# Shaping a nanobody against a LuxR family regulator

The binder covers a patch of helices, strands and loops on a LuxR family transcriptional regulator from Pseudomonadota. This surface offers exposed backbone for hydrogen bonding, aromatic side chains for packing and several charged groups. All structures and outcomes here come from computation, not experiment.

Target sequence: MLSFADSTNPLVHDDVYALWDRLAEFSAGDGDVALSHLLTTLCAMVEAQNALWAVVVRLPSLAPKDPLFGWRPRLVRLLNPVPAMVASVQEQYDTLWSGHVDSSHVVAASGNEPFCANLLFEAMPAEWFEGEHYRRHYLEVGHGDSIQVRCSLNDDVRIHLFVFRDVRAPRFSAPDLERLGFV

Starting nanobody sequence: QVQLVESGGGLAKPGGSLRLSCVATGTIFKYSLMGWYRQAPGKDRELVAEIIKSGITNYADSVKGRFTISRDDAKNAVYLQMSDLKSEDTAVYYCNIEKFIITDNSGRLVDYWGQGTRVTVSS

A model of the two together, with the target as the first chain:
């Protein structure tokens, strides 16, 4: 039986889709240890140091005028929940209900692709990195970069995954996306 | 800790009006989804109206045009103005606040409920 936890032998490309299928099966109440193993495996595949997994649900009544198209998080798991990251995620999730969401939240929620990914430095314009949101929610947490993955389970439920690299690490690039199963 | 206290229920005649109030005590109120639900005898609890801080609202089809939800963050309050009341509006009305809470490595949407206030519409 193959194990995700064997970080000495990163998954081959075809096996990554099995990993995504298993991640899509987690829900509220599932065992935290198994999810942590999967997140650790994903981080090892792309040399990331932290991760956030979230179940995101569409509120259709909000969608017509909502900057997030009705999408709101329902459940989150953090791989390495250092106090700065916990505080950051709480502040960001509070902001989602304020009506003044950051443009990175809009990018994360945008589009209908059932399985896609965004490199932070390709998805956000250069001036965004000079702003308060990047400083407060990336740099002050110790994160320099991220890949955001979105996987649709159905019309009303998505999985969002973020993997993070440390401030001093090289930026993510196209080969990292290819390791996660994107072209 | 959030505690919710509803008031303003009572007896009304068809076509009448009532104003429900819900006052919250405890932590930050403005970063939550607030709403009113109702439960008639023998029926499941159903959403009546909800509102977020930006002013985006959602109403059940059965109350659109007759009920108006509003919030006053300075008073930690949410209100339901009910107009043109009908017998089918008879129910216990519950205030609800949903807030996302993160502790340690996980977080979830947490519901807070009031005790309910009874509304009776009868001729």
């Amino acid at each position: 039986m193959l194990s995700f936890a064997d970080s000495t032998n990163p998954l081959v490309h075809d096996d990554v889709y099995a990993l995504w299928d298993r991640l899509a099966e987690f829900s509220a109440g599932d065992g935290d240890v198994a999810l942590s193993h999967l997140l650790t495996t994903l981080c090892a595949m792309v040399e990331a140091q932290n991760a956030l997994w979230a179940v995101v649900v569409r509120l259709p009544s909000l969608a017509p005028k909502d900057p997030l198209f009705g999408w709101r998080p329902r459940l989150v798991r953090l791989l390495n929940p250092v106090p700065a990251m916990v505080a950051s995620v709480q502040e960001q999730y509070d902001t989602l209900w304020s009506g003044h969401v950051d443009s990175s939240h809009v990018v994360a929620a945008s589009g209908n692709e059932p399985f896609c990914a965004n490199l932070l430095f390709e998805a956000m314009p250069a001036e965004w990195f000079e702003g308060e949101h990047y400083r407060r929610h990336y740099l002050e947490v110790g994160h320099g970069d991220s890949i955001q993955v979105r996987c649709s389970l159905n019309d009303d439920v998505r999985i969002h995954l973020f993997v993070f690299r440390d401030v001093r690490a090289p930026r993510f690039s196209a080969p990292d996306l290819e390791r996660l199963g994107f072209v | 800790q959030v505690q919710l206290v509803e008031s303003g229920g009572g007896l009304a005649k068809p076509g009448g009006s009532l104003r429900l109030s819900c006052v919250a005590t405890g932590t930050i109120f403005k970063y939550s989804l607030m709403g009113w639900y109702r439960q008639a005898p023998g029926k499941d609890r159903e959403l009546v109206a909800e509102i977020i801080k930006s002013g985006i609202t959602n109403y059940a089809d059965s109350v659109k045009g007759r009920f108006t939800i509003s919030r006053d963050d300075a008073k930690n309050a949410v209100y339901l103005q009910m107009s043109d009341l009908k017998s089918e509006d008879t129910a216990v009305y519950y205030c609800n606040i949903e807030k996302f809470i993160i502790t340690d490595n996980s977080g979830r949407l947490v519901d807070y409920w009031g005790q309910g206030t009874r509304v009776t519409v009868s001729s």

Numbering is sequential along each chain, without an antibody scheme. Initially, the binder's CDR3 loop runs along target strand Arg74–Leu78, while CDR1 and CDR2 meet the helices around target Trp97 and Leu62. Each round modifies the current lead, the best design so far.

## Round 1: arginine in place of Tyr31, glutamine in place of Gly107

Predicted affinity falls far below that of the starting design. Tyr31 in CDR1 ordinarily packs on target Asp94, and Gly107 in CDR3 pairs with the backbone of target Val76. The variant has no reliable pose, so neither substitution can be singled out.

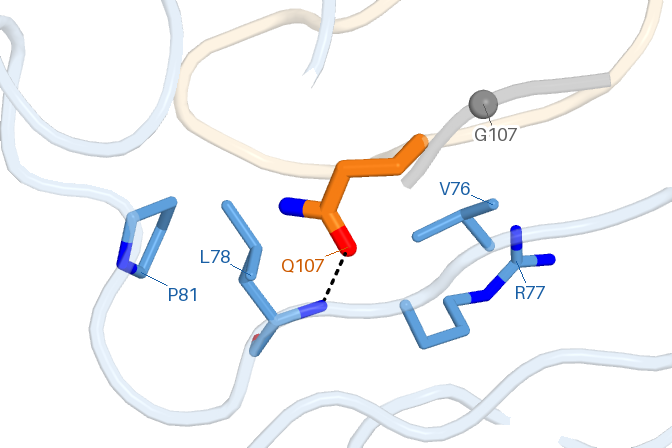
Glutamine in place of Gly107 near target Val76 and Arg77, with the old residue gray, the new orange and the target blue. The close-ups each come from a single predicted structure, whose polar contacts are dashed; a bond that most other predictions lack is treated as absent in the text.

## Round 2: phenylalanine in place of Leu33, threonine of Ser54, tyrosine of Phe100, serine of Asn105

With these substitutions, affinity is expected to drop sharply, and no convincing complex emerges. In the lead, Leu33 touches target Trp97, Ser54 lies nearby, and Asn105 hydrogen-bonds to target Asp32. Phe100 nestles between the target strand and Tyr93, where an added hydroxyl may be hard to accommodate.

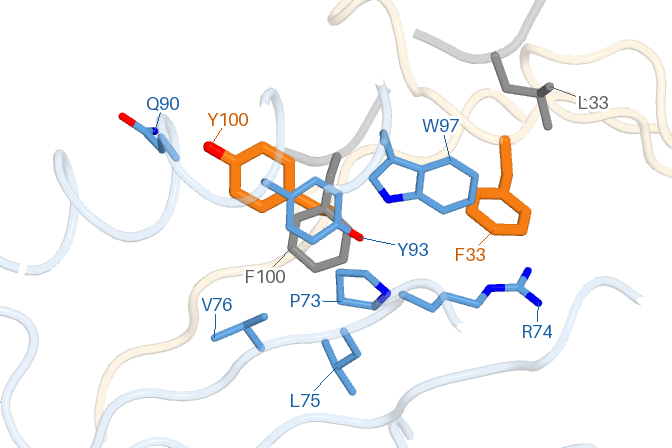
Tyrosine in place of Phe100 and phenylalanine in place of Leu33, near target Tyr93 and Trp97.

## Round 3: glutamine in place of Asn58, aspartate of both Phe100 and Leu109

This combination is predicted to make a much looser binder, with no dependable pose. The lead's Asn58 hydrogen-bonds to target Ser61, and Leu109 pairs with the backbone of target Arg74. Exchanging the Phe100 ring for a short, charged group plausibly sacrifices nonpolar packing.

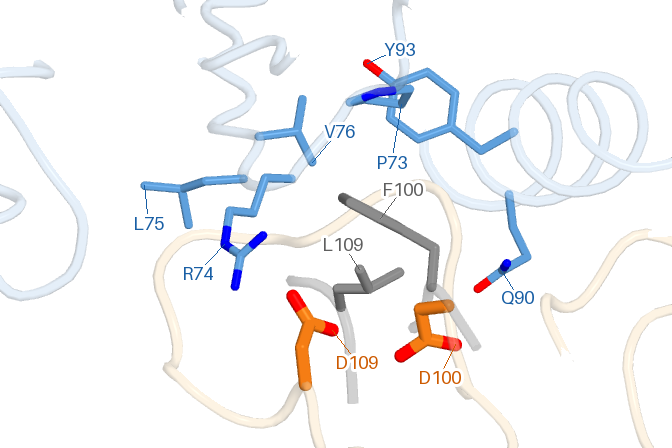
Aspartates in place of Phe100 and Leu109, overlaid on the earlier pose near target Arg74 and Tyr93.

## Round 4: valine in place of Ile102, glycine in place of Ser106

With both CDR3 substitutions, the modelled complex forms more readily, and the variant becomes the current lead. Val102 gives up target Val76 but keeps Val86, Val89 and Gln90, while Gly106 only grazes target Arg77, on which serine packed. Smaller residues may let the binder resettle, since Ser54 gains a backbone hydrogen bond with target Trp97.

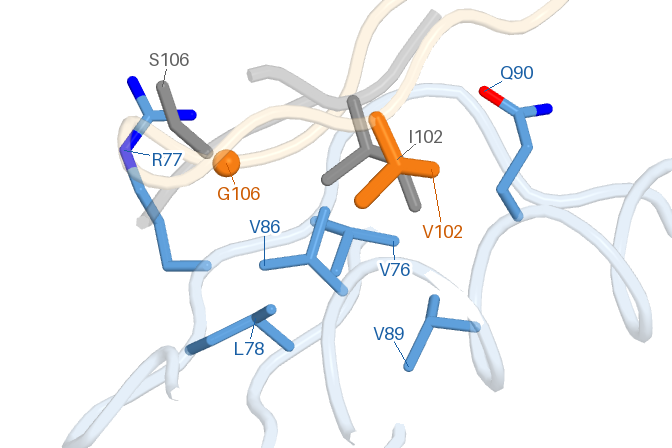
Valine in place of Ile102 and glycine in place of Ser106, near target Arg77, Val86 and Val89.

## Round 5: alanine in place of both Ser54 and Gly107

Predicted affinity declines steeply from the current lead. The original residues make backbone hydrogen bonds with target Trp97 and Val76, respectively. Alanine could in principle keep both, so the contacts do not explain why the pose becomes uncertain.

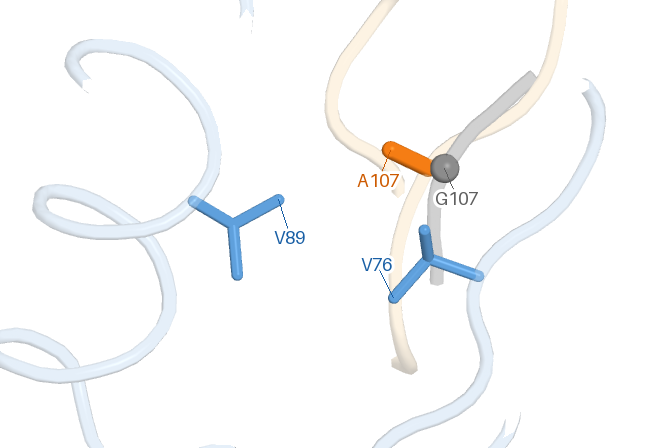
Alanine in place of Gly107, near target Val76 and Val89.

## Round 6: glutamate in place of Ile56, tyrosine of Thr103, isoleucine of Asp104

These changes are expected to reduce affinity greatly, leaving no trustworthy pose. In the lead, Thr103 and Asp104 lie near target Val86 and Pro81, and Ile56 in CDR2 packs against target Leu62, Lys65 and Asp66. Glutamate there might lose nonpolar contact and repel Asp66.

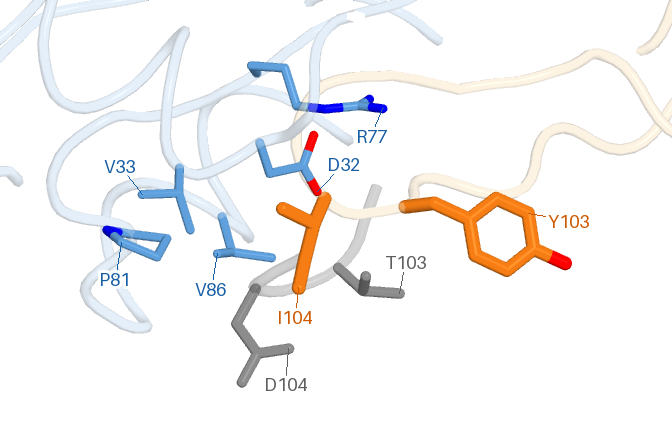
Isoleucine in place of Asp104 and tyrosine in place of Thr103, overlaid on the earlier pose near target Pro81 and Val86.

## Round 7: glycine in place of Asn58, glutamate of Asn105, alanine of Leu109

The result is a tighter predicted binder, and all three substitutions carry forward. Position 58 surrenders its hydrogen bond to target Ser61, but binder Glu50 gains one and packs on target Leu62, perhaps using the vacated space. Ala109 still packs on target Arg74 and restores the backbone bond there. Glu105, like its predecessor, merely brushes target Arg77.

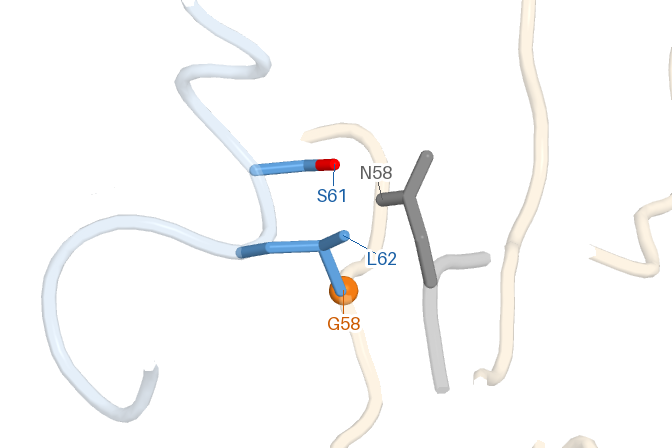
Glycine in place of Asn58, near target Ser61 and Leu62.

## Round 8: leucine in place of Gly58, tyrosine in place of Val102

The modelled complex forms far less readily, although both side chains gain contacts. Tyr102 reaches target Val76 and hydrogen-bonds to the Leu78 backbone, while Leu58 packs on target Ser61 and Leu62. Binder Glu50 loses those same two partners, suggesting that the added bulk displaces a better interaction.

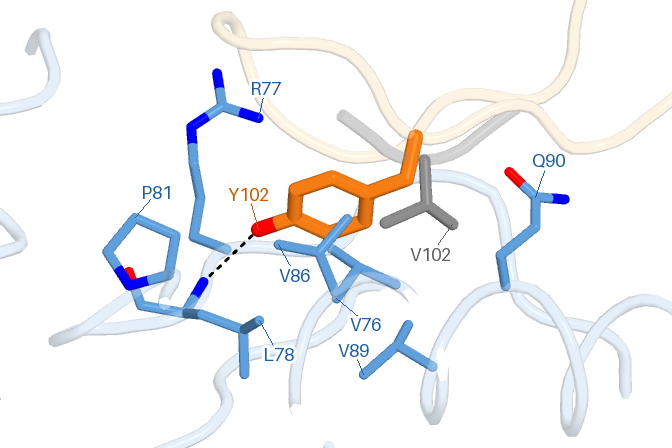
Tyrosine in place of Val102, near target Val76, Leu78, Val86 and Val89.

## Round 9: glutamine in place of Ile101, glutamate in place of Ala109

Computed affinity declines from the current lead. Position 101 only skims target Gln90 either way. Glu109 forms a salt bridge with target Arg74, but the backbone bond at 109 disappears, as does the salt bridge from binder Asp111. The new acid appears to compete for an arginine that is already paired.

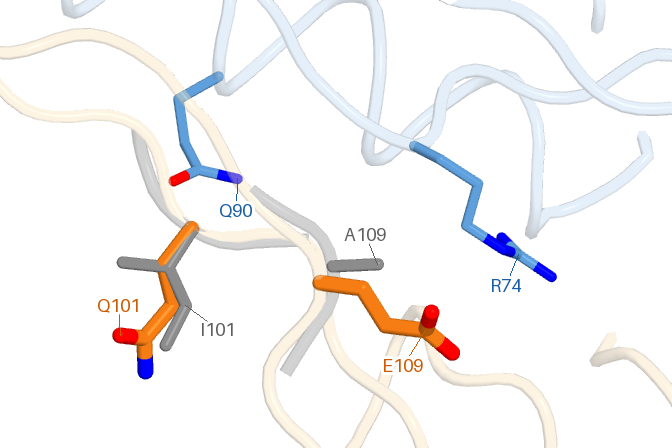
Glutamate in place of Ala109 and glutamine in place of Ile101, near target Arg74 and Gln90.

## Round 10: glutamate in place of Phe100, tyrosine of Thr103, proline of Gly107, valine of Arg108

These CDR3 substitutions are predicted to cut affinity severely, and the binder shifts. Glu100 trades the ring's packing for a salt bridge with target Arg74, Tyr103 moves to target Ser27 and Ala28, and Val108 has no steady contact. Proline lacks an amide hydrogen, which may explain the lost pairing with target Val76.

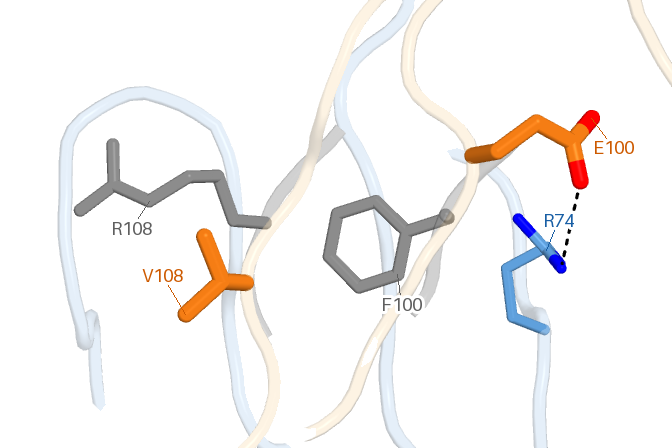
Glutamate in place of Phe100 and valine in place of Arg108, near target Arg74, with the old binder overlaid on the new pose.

## Round 11: threonine in place of Ile28, glycine of Ser32, arginine of Lys53, methionine of Gly107

This set yields a tighter predicted binder and becomes the current lead. Met107 keeps the backbone bond with target Val76 and adds packing on Val89, so this position has room for a flexible, nonpolar side chain. Arg53 packs on target Trp97 and hydrogen-bonds to the Asp94 backbone, while Ser54 takes over Lys53's backbone bond with Trp97. In CDR1, Gly32 grazes Trp97 and Thr28 makes no steady contact. Credit belongs to the set as a whole.

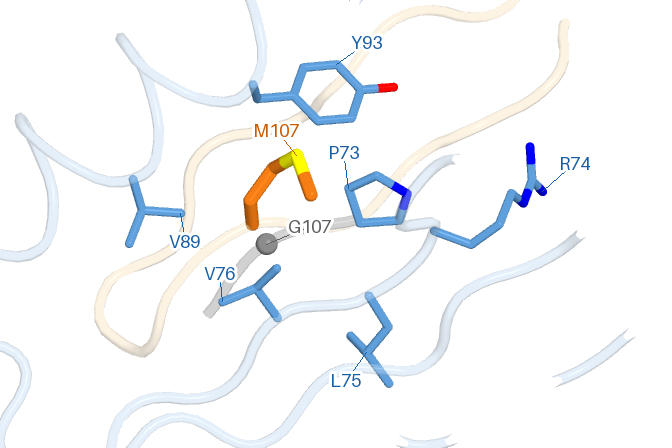
Methionine in place of Gly107, near target Val76, Val89 and Tyr93.

## Round 12: leucine in place of Ser54, methionine of Phe100, leucine of Gly106, serine of Ala109

The complex is expected to form much less readily. Met100 still touches target Tyr93, Ser109 adds a hydrogen bond to it, and Leu106 gains packing on target Leu75 and Arg77. Leu54, however, leaves target Trp97 and Ser98 for His100, and its lost backbone bond may outweigh these gains.

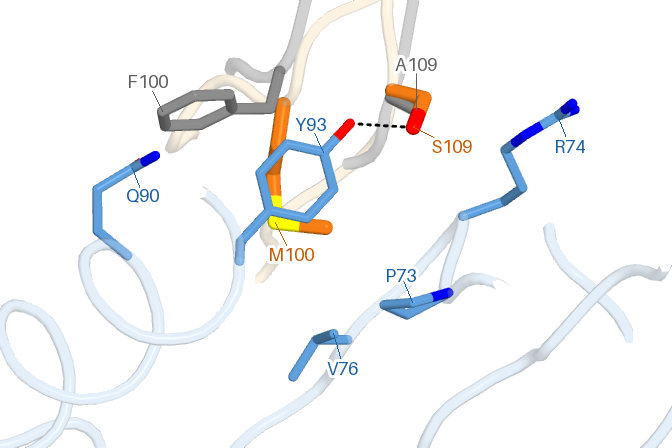
Methionine in place of Phe100 and serine in place of Ala109, near target Arg74 and Tyr93.

## Round 13: phenylalanine in place of Leu33, proline of Gly58, alanine of Phe100

Predicted affinity falls far below the current lead's, with no reliable pose. A ring at 33 may crowd target Trp97, proline restricts the backbone near target Ser61, and alanine removes the ring that meets target Tyr93. Any of these could contribute.

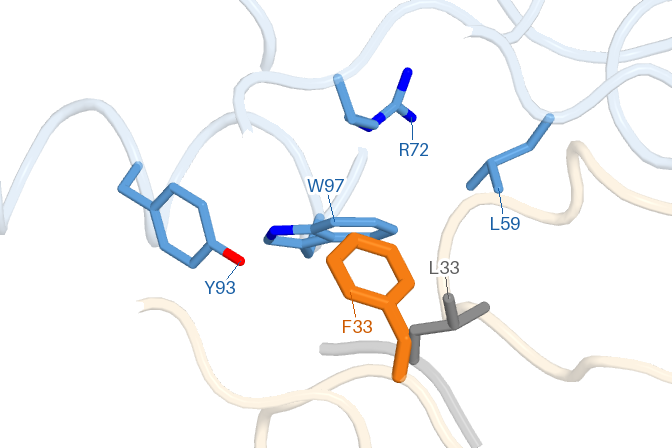
Phenylalanine in place of Leu33, overlaid on the earlier pose near target Leu59 and Trp97.

## Round 14: leucine in place of Lys30, threonine in place of Gly106

With this pair, affinity is expected to stay about the same, and the current lead is retained. Leu30 comes just within reach of target Asp94, and Thr106, like glycine, only skims the target strand. Both positions appear peripheral.

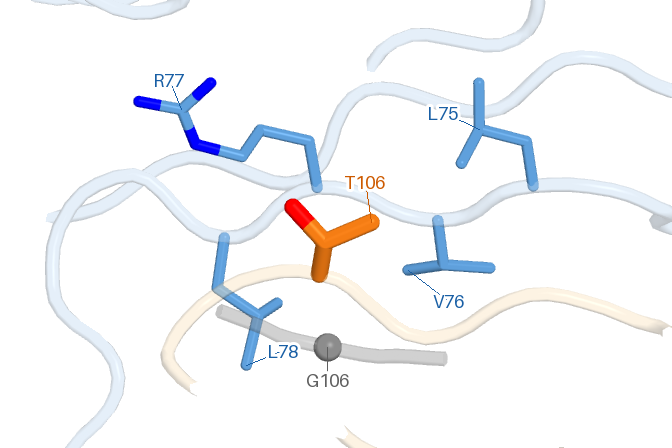
Threonine in place of Gly106, near target Leu75, Val76 and Arg77.

## Round 15: tyrosine in place of Ile52, glutamate of Thr103, valine of Glu105, aspartate of Ala109

These substitutions make a much looser predicted binder with no dependable pose. In the lead, Thr103 has no steady contact and Glu105 pairs with the target Leu78 backbone. Tyrosine may be too large where Ile52 meets target Trp97, and Asp109 may disturb the pairing with target Arg74.

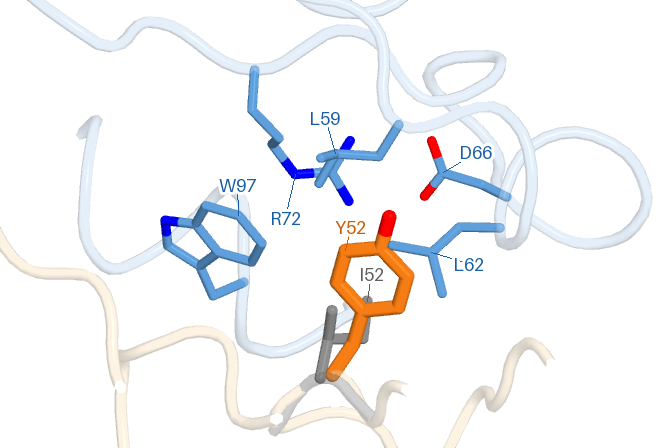
Tyrosine in place of Ile52, overlaid on the earlier pose near target Leu62 and Trp97.

## What the target wants from a binder

The best design combines rounds 4, 7 and 11. Its modelled interface is confident, and its predicted binding is far better than the starting design's.

Final sequence: QVQLVESGGGLAKPGGSLRLSCVATGTTFKYGLMGWYRQAPGKDRELVAEIIRSGITGYADSVKGRFTISRDDAKNAVYLQMSDLKSEDTAVYYCNIEKFIVTDEGMRAVDYWGQGTRVTVSS

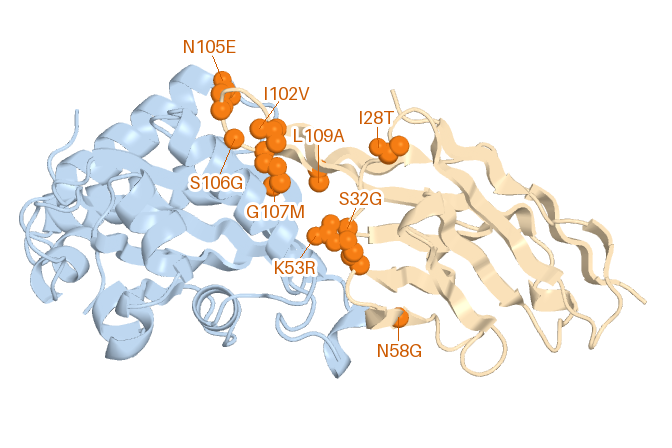
The final complex, with the target pale blue, the binder pale orange and changed side chains as orange spheres.

The predictions favor a CDR3 whose backbone pairs with target Leu78, Val76 and Arg74 through positions 105, 107 and 109. Methionine suits 107, alanine suits 109, and Phe100 rests on target Tyr93. Binder Glu98 and Asp111 already balance target Arg74, although Glu105 sits in possible repulsion with target Asp32.

Around target Trp97, the predictions favor aliphatic Leu33 and Ile52, a long Arg53 and a small Ser54. Ile56 packs on target Lys65, and glycine at 58 appears to leave Glu50 room to reach target Ser61.

The predictions disfavor replacing Phe100, adding an acid at 109, proline at 107, and extra bulk at 33, 52, 54, 58 or 102. Because every round combines substitutions, these cautions remain inferences.